# Reshaping a minibinder against a dihydrodipicolinate synthase family protein

A proline sits in a helix at the heart of this binding site, its nonpolar ring flanked by alanines, with arginines, glutamines and an aspartate farther out. It belongs to the target, a dihydrodipicolinate synthase family protein from Alteromonadaceae. The starting design, an 89-residue minibinder, met this surface mainly with two helices and the loop between them.

Target sequence: MIFSGLSGFPITPIKDGRADIDTLSAIVRHVDASGLDSIGVLGSTGSFAYLNQLERERVMACWSKATTPWIGGVSATSSHEALLNCQLAHKHGAKGVIANAFAYVPLRNNELTKYFLDIAEHSPLPVCVYDNPVTTGQALSYDVIARLAEHPNIQAIKMFAQQNNQAQHASLSSLNINAGYAVDAFCCDAMIGGASAWYSTLAGTVPELLVPIMNAIKTKDVTKARRLNTALAPLYQLMRTHSGYRVVHALANQRGWQCELPSPLIMPDLGDVSLDAYISSAYQMVCPNDR

Starting binder: MALTLDEYFDELYDVTEHVFKSPAARLHYWKLELLELLEEFDDDDEEAAEAAAEEIEAVLAEKEKKSSSGLFAQLREQLAEIVEERRRR

Predicted starting complex, target first:
């Protein structure tokens, strides 16, 4: 099942307006070796909205070398273009696709339904629907989600986790769809509460900090999972202040993955947070006796 | 947040001792954390916000007694300022 466990969503490093394949190759090697259950390529964090189709294919071709299963981001302003992206993802070895609505003209509920059903009907790969109210101006209604869940090729939904995820997750219990969540700060508890997947912005750049949390969840060591997750609170705070997108680009630069933010976005100042200190601290929490 | 507030602040004390390059950055992070704990309550739910602030104050006061660091005393001052500013809005 491709839409389960810890799914890391890496950046696409950009240099001079194009995907920087040399830097991307370094990211692929690191992320592929990290113990993620899957990788989300060309999601929002992967800058799909800033890359034309030729650049998106260059990125997918680079991920074709990964041994970890990956999910291709296929979002576009039209169903036609989204389906072309599904064919490219399939060509380069993706195991699933993920799409959010991405529109200049706001879509109505029946148009949102048509967009996702067009993708599901013709995609050669299983589909995750990403309910992203930031890009559509509104969350998907329950009626739209319920309609989409009837299609056999729509296997999963990705939603923003609410702080009270138990009630949120329970509201989907009657639907035949795997519900998974984004917003890293709330996903540890969502997974403990039975969510199918954690779609993580941080895990795409610093999987060392999140894979141990997911391993603790898999072994049902809830206390360890929560302690490891609480240690990430400073990073979660930065993500709330600057957006996850900006924060993970700044973290990527700290680890030597030189990248730009697409203009007019400005690289945030992370304050005096050190990624090296974070990785050392996380190691001590996972392996306290290895000193 | 499934940890008790006491446990949560212990974890934050430990991680923030190591991941910030300066004491000022550590203190700034804690201020934002205290603000967010109180922003979970609607502006018109002042009884819940006041009860949360009292719980936070009690935990910080106990930790100040046990700590040789001035951090918790500074956090109690920050909490008092946050509560006063919230009452004025």
């Amino acid at each position: 099942m491709i839409f389960s466990g810890l799914s890391g969503f890496p950046i696409t490093p950009i240099k001079d307006g194009r995907a920087d394949i040399d830097t991307l190759s370094a990211i692929v090697r690191h992320v592929d070796a990290s113990g993620l259950d899957s990788i989300g390529v060309l999601g929002s964090t992967g800058s799909f909205a800033y890359l034309n189709q030729l650049e998106r294919e260059r990125v997918m071709a680079c991920w074709s070398k990964a041994t970890t299963p990956w999910i291709g981001g296929v979002s576009a302003t039209s169903s036609h273009e989204a389906l072309l992206n599904c064919q490219l993802a399939h060509k380069h070895g993706a195991k699933g696709v993920i799409a959010n609505a991405f529109a200049y003209v706001p879509l109505r509920n029946n148009e949102l339904t048509k967009y996702f059903l067009d993708i599901a009907e013709h995609s050669p790969l299983p589909v995750c629907v990403y309910d992203n109210p930031v890009t559509t101006g509104q969350a998907l209604s329950y009626d739209v989600i319920a309609r989409l869940a009837e299609h056999p090729n729509i296997q999963a939904i990705k939603m923003f986790a609410q702080q009270n995820n138990q009630a949120q997750h329970a509201s989907l219990s009657s639907l035949n769809i795997n519900a998974g969540y984004a917003v890293d700060a709330f996903c540890c508890d969502a997974m403990i509460g039975g969510a199918s997947a954690w779609y993580s912005t941080l895990a795409g750049t610093v999987p060392e900090l999140l894979v141990p949390i997911m391993n603790a969840i898999k072994t049902k060591d809830v206390t360890k999972a929560r302690r490891l997750n609480t240690a990430l609170a400073p990073l979660y705070q930065l993500m709330r202040t600057h957006s996850g997108y900006r924060v993970v680009h700044a973290l990527a630069n700290q680890r030597g993955w030189q990248c730009e933010l697409p203009s007019p976005l400005i690289m945030p100042d992370l304050g005096d947070v050190s990624l090296d200190a974070y990785i050392s601290s996380a190691y001590q929490m996972v392996c306290p006796n290895d000193r | 947040m499934a940890l008790t507030l006491d446990e949560y602040f212990d974890e934050l004390y430990d991680v923030t001792e190591h991941v910030f390059k300066s004491p000022a950055a550590r203190l700034h992070y804690w201020k934002l954390e205290l603000l967010e704990l109180l922003e979970e309550f609607d502006d018109d739910d002042e009884e819940a916000a006041e009860a949360a602030a009292e719980e936070i104050e009690a935990v910080l006061a106990e930790k100040e007694k046990k700590s040789s660091s001035g951090l918790f005393a500074q956090l109690r001052e920050q909490l008092a300022e946050i509560v006063e500013e919230r009452r004025r809005r």

All structures and outcomes here were computed, and none was confirmed by experiment. Each mutant was built from and compared with the reference, meaning the best design up to that point. Residues with three-digit numbers, such as that proline, P234, are the target's, and all others are the binder's.

## Y8Q/K21H

Relative to the starting design, Y8Q/K21H was predicted to bind far worse. Y8, in the first helix, had rested against the target's T230. K21, in the connecting loop, had lain against D272 and S274 and shared a main-chain hydrogen bond with D272. The mutant could not be placed reliably on the target, so neither change could be singled out.

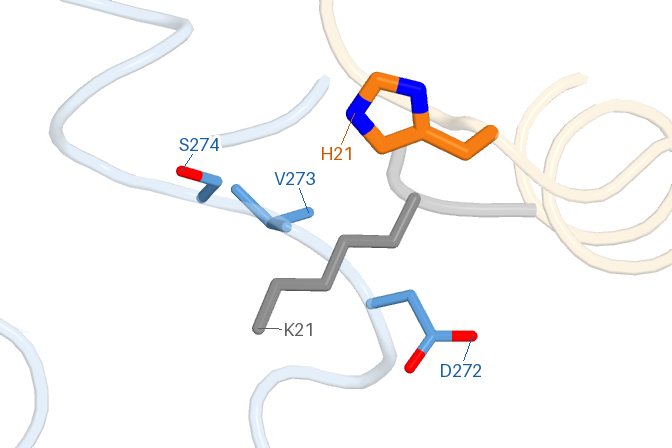
K21H near the target's D272, V273 and S274, laid onto the earlier pose, with the old side chain gray, the new one orange and target residues blue. Dashes in these pictures mark polar contacts in a single prediction; the description keeps to bonds found in a majority of the models.

## L12I/Y29H

The L12I/Y29H substitutions sharply reduced predicted affinity. L12 had only grazed T230 and A233, whereas Y29, in the second helix, had covered A233, P234 and Q237. A smaller, more polar histidine may suit that largely nonpolar patch poorly, but no dependable complex emerged, and the branched isoleucine could also have contributed.

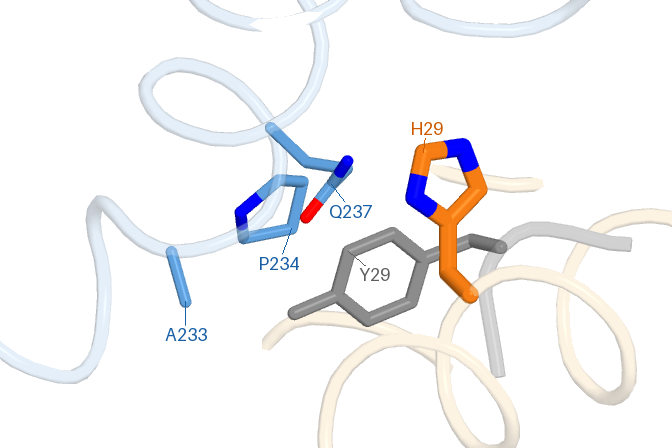
Y29H beside the target's A233, P234 and Q237.

## F20M/K21R

With F20M/K21R, modelled binding went down. M20 still reached P234 and V273, as the phenylalanine had. R21 kept a backbone hydrogen bond to D272 but no longer nestled against D272 and S274, while V19 picked up A277. The cost may have come from trading a rigid ring for a flexible chain, from the looser fit at position 21, or from both.

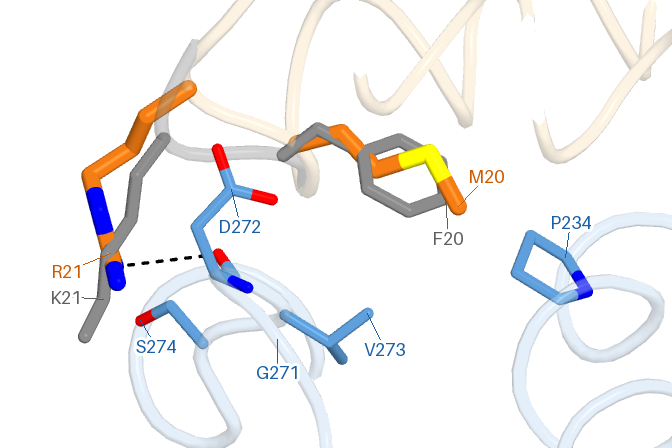
F20M and K21R with the target's P234 and G271 through S274.

## A2S

Compared with the reference, A2S was expected to bind about the same. The alanine, near the binder's N-terminus, had brushed R226, and the serine made similarly faint contact with R226 and D189. The added hydroxyl apparently found little to do, and the change was not kept.

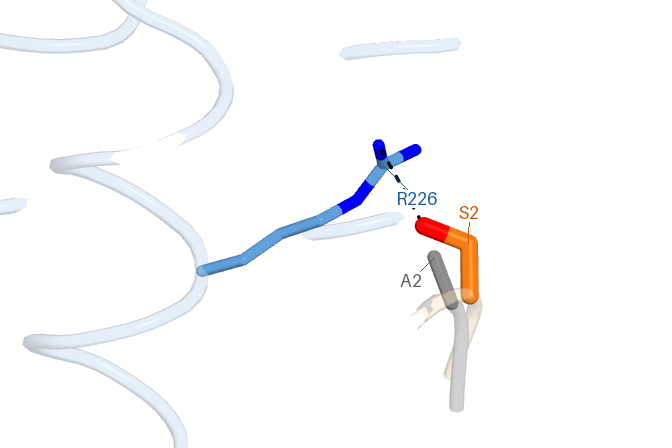
A2S next to the target's R226.

## Y8A/F20K/E33R

The Y8A/F20K/E33R substitutions greatly lowered computed affinity, leaving no trustworthy binding arrangement. They removed the ring resting on T230, put a charge where F20 had met the nonpolar P234 and V273, and reversed the charge of E33, which had lightly touched Q237 and the positive R240. Any of these could plausibly have hurt.

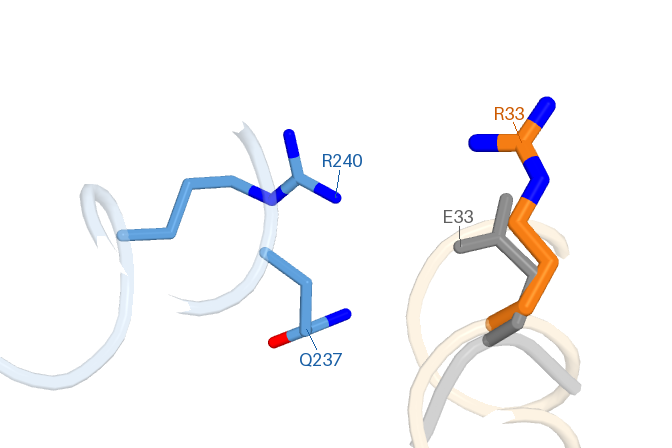
E33R laid onto the earlier pose, with the target's Q237 and R240.

## V19F/A25N

With V19F/A25N, predicted binding fell steeply. V19, at the end of the first helix, had leaned on Y278 and formed a main-chain hydrogen bond with S274, while A25 had sat against D272. Phenylalanine may have been too bulky for the valine's place, and asparagine favors helices less than alanine does. The mutant's position was too uncertain to check either idea.

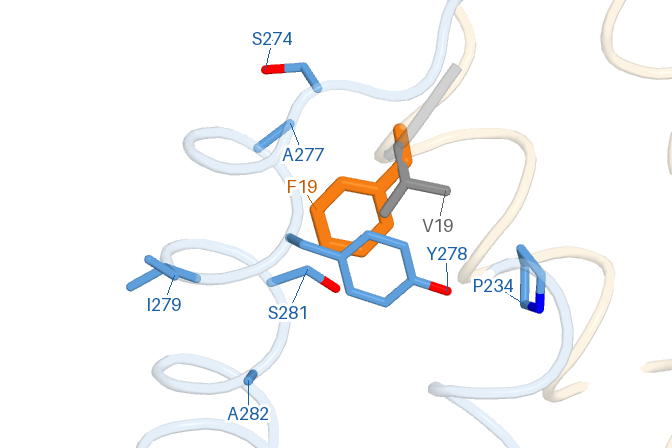
V19F laid onto the earlier pose, among target residues including P234, S274, A277 and Y278.

## A25Y/Y29F

Relative to the reference, still the starting design, A25Y/Y29F was predicted to bind better. Y25 extended over G271 as well as D272. F29 kept the tyrosine's contacts with A233, P234 and Q237 and added a backbone hydrogen bond to Q237, which also gained a hydrogen bond from E33. The patch around the proline thus seemed content with a ring lacking the hydroxyl. Both changes were carried into the new reference.

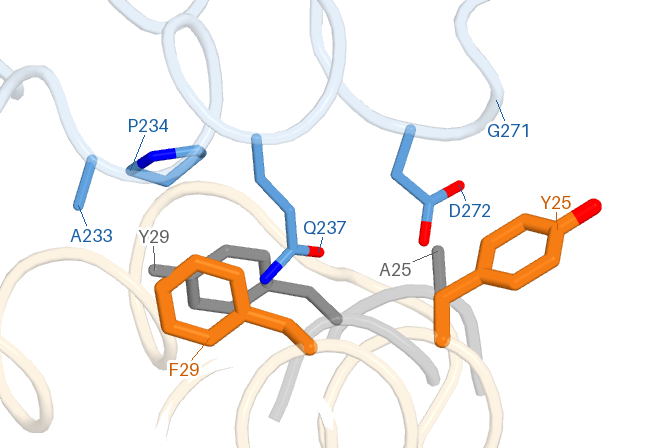
Y29F and A25Y with the target's A233, P234, Q237, G271 and D272.

## E11V

The E11V substitution enhanced predicted affinity. E11, in the first helix, had lain against R227 and T230 and formed a salt bridge with R227. Valine gave up the bridge, kept both neighbors and also reached A231 and V286. Elsewhere, new contacts included V15 with Y278 and H18 with M285.

Exposed salt bridges often contribute little because water competes for both charges, so a compact nonpolar side chain was probably the better match here. This mutant became the reference.

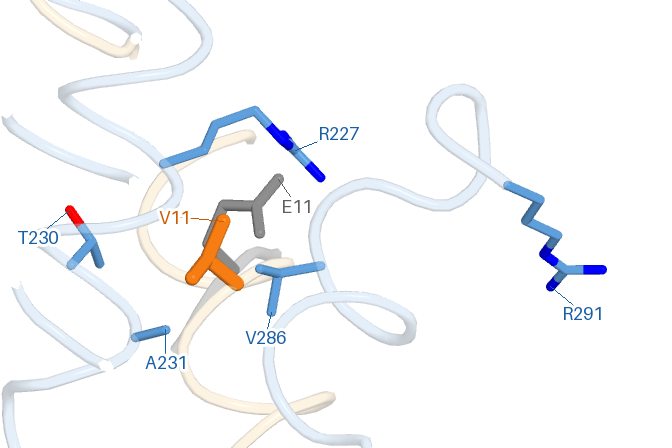
E11V among the target's R227, T230, A231, V286 and R291.

## D6S/H18K/E36D

With D6S/H18K/E36D, computed binding stayed roughly put. Position 6 had no lasting contact with the target before or after. H18 had touched A277 and M285 and hydrogen-bonded to S281 and the backbone of A277, whereas K18 simply rested on S281. The shorter D36 preserved the salt bridge to R240, and V15 gained M285 as V11 lost V286. The reference was unchanged.

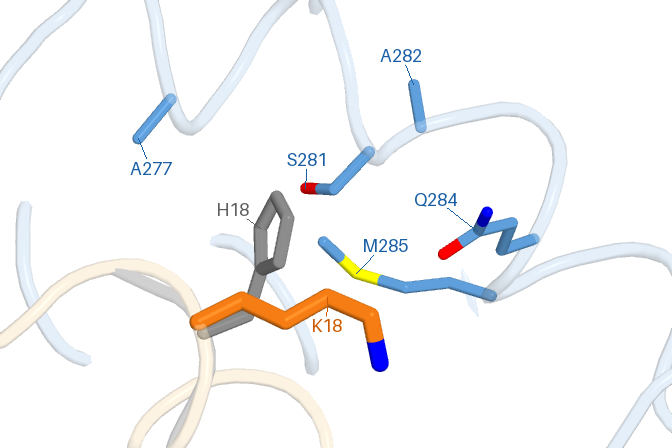
H18K near the target's A277, S281 and M285.

## H18K/L32G/L35R

Against the reference, H18K/L32G/L35R was expected to bind better. K18 again exchanged the histidine's hydrogen bonds for simple contact with S281. G32 nearly lost the leucine's contact with Q237, and position 35 made no steady contact as either residue. V19 gained V273, while E40 sat less closely against Q163.

These contacts did not explain the gain. H18K had already appeared in a neutral mutant, which pointed toward the second-helix changes without isolating them. All three were carried forward.

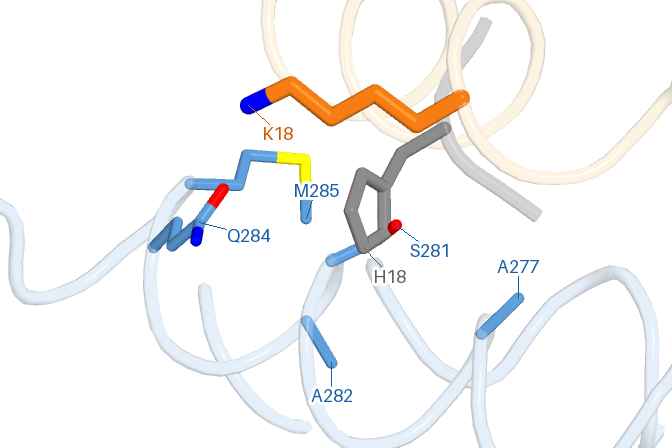
H18K with the target's A277, S281, A282, Q284 and M285.

## Y8S/L12H/K21Y

The Y8S/L12H/K21Y substitutions cut modelled affinity severely, and the binder found no convincing position. In the reference, Y8 and L12 had both pressed against T230, and K21 had made a backbone hydrogen bond to D272. Serine and histidine may have weakened the nonpolar cover over T230, although the tyrosine in the loop could equally have been responsible.

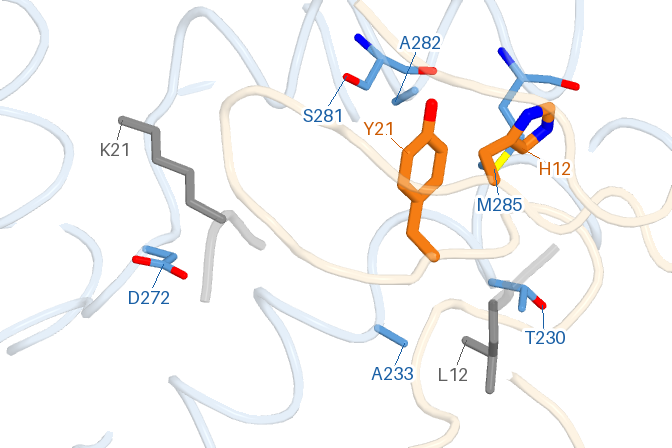
L12H and K21Y laid onto the earlier pose, with target residues including T230, A233 and D272.

## E40Q

With E40Q, predicted binding held about steady. E40, in the loop after the second helix, had hydrogen-bonded to Q163, which the glutamine only skimmed. That peripheral bond was apparently worth little, and the reference kept its glutamate.

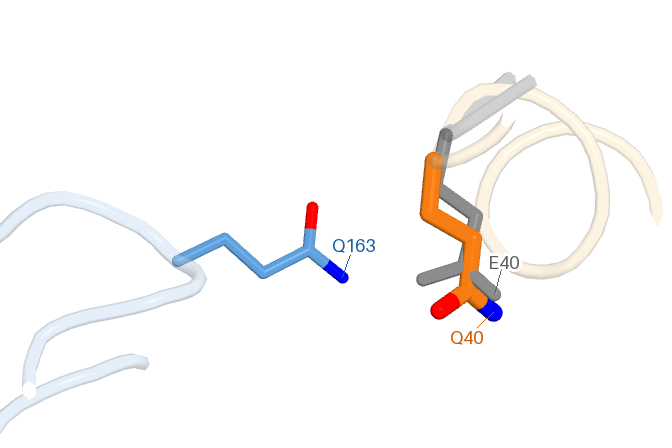
E40Q beside the target's Q163.

## F29W/E33A/E36I

Relative to the reference, F29W/E33A/E36I was predicted to bind worse. W29 still covered A233, P234 and Q237 and hydrogen-bonded to Q237. A33 lost the glutamate's hydrogen bond to Q237 and its salt bridge with R240, while I36 lay against R240, as E36 had, and also against Q237. Despite a few gains elsewhere, V15 slipped off P234 and V19 off V273. Removing both acids near R240 was a plausible cause, though the larger ring could not be ruled out.

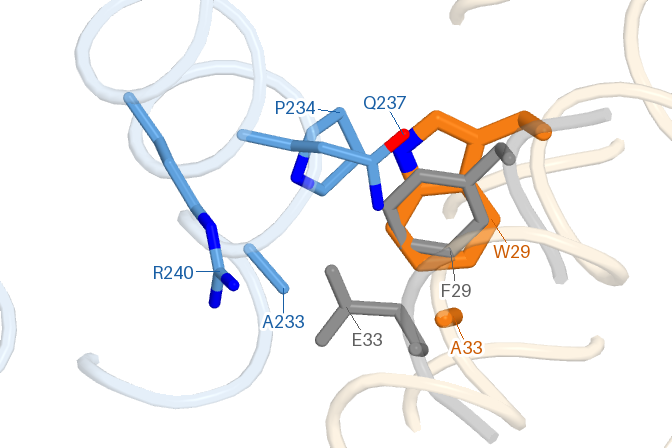
F29W and E33A with the target's A233, P234, Q237 and R240.

## E40D

The E40D substitution was essentially neutral for computed affinity. Aspartate, one carbon shorter, maintained the hydrogen bond to Q163. Together with E40Q, this suggested a position tolerant of similar polar side chains. The change was not adopted.

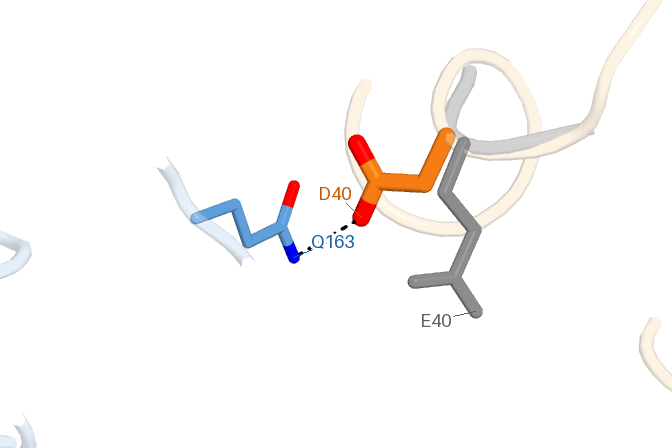
E40D beside the target's Q163.

## Y8K/Y25A/S69T

With Y8K/Y25A/S69T, modelled binding stayed about where it was. K8 rested on T230 as the tyrosine had, perhaps using its long hydrocarbon stem. A25 lost G271 and only brushed D272, and position 69 had no stable contact either way. V19 and K21 regained main-chain hydrogen bonds with S274 and D272, respectively, while V15 lost P234 and V19 lost V273.

Giving up Y25 at no clear cost hinted that Y29F had mattered more in their earlier pairing, although compensation was possible. The reference stood.

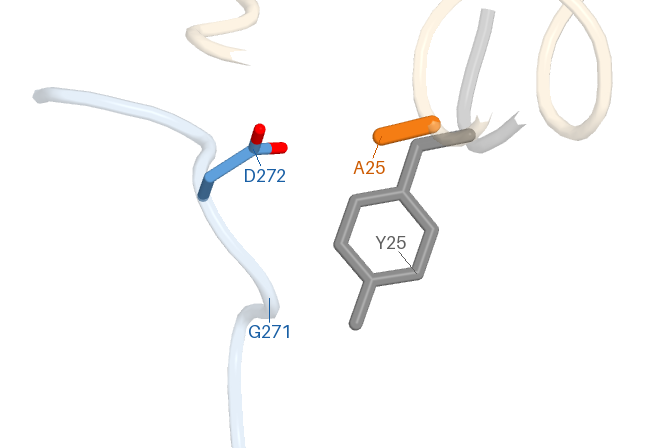
Y25A next to the target's G271 and D272.

## The final design: E11V/H18K/A25Y/Y29F/L32G/L35R

The best design overall combined A25Y/Y29F, E11V and H18K/L32G/L35R. It was predicted to bind far better than the start, and its interface was modelled with confidence.

Final binder: MALTLDEYFDVLYDVTEKVFKSPAYRLHFWKGELRELLEEFDDDDEEAAEAAAEEIEAVLAEKEKKSSSGLFAQLREQLAEIVEERRRR

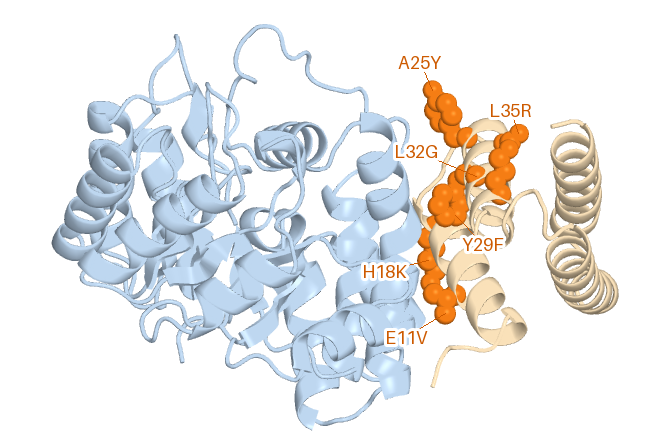
The whole final complex, with the target pale blue, the binder pale orange and side chains that differ from the start as orange spheres.

## What this target wants from a binder

The predictions favored a nonpolar strip along the first helix and into the loop. V11 met R227, T230 and A231; V15 spanned A231, P234 and Y278; and V19 met V273 and Y278. The cleanest lesson came at position 11, where valine alone outperformed a salt-bridging glutamate. Around P234, the favored design used phenylalanine at both 20 and 29.

Polar contacts bordered this core. The predictions favored keeping the backbone hydrogen bonds from K21 and S22 to D272, along with acidic side chains at 33 and 36 near Q237 and R240. Position 8 seemed to suit a side chain with enough nonpolar length to cover T230, either tyrosine or lysine, while positions 2, 18, 25 and 40 tolerated some variation.

The predictions argued against replacing F20 or K21, enlarging V19, swapping L12 for isoleucine or histidine, placing histidine or tryptophan at 29, and stripping away the acids near R240. Each of those warnings came from mutants with several changes, so they mark likely risks without fixing the blame on one residue.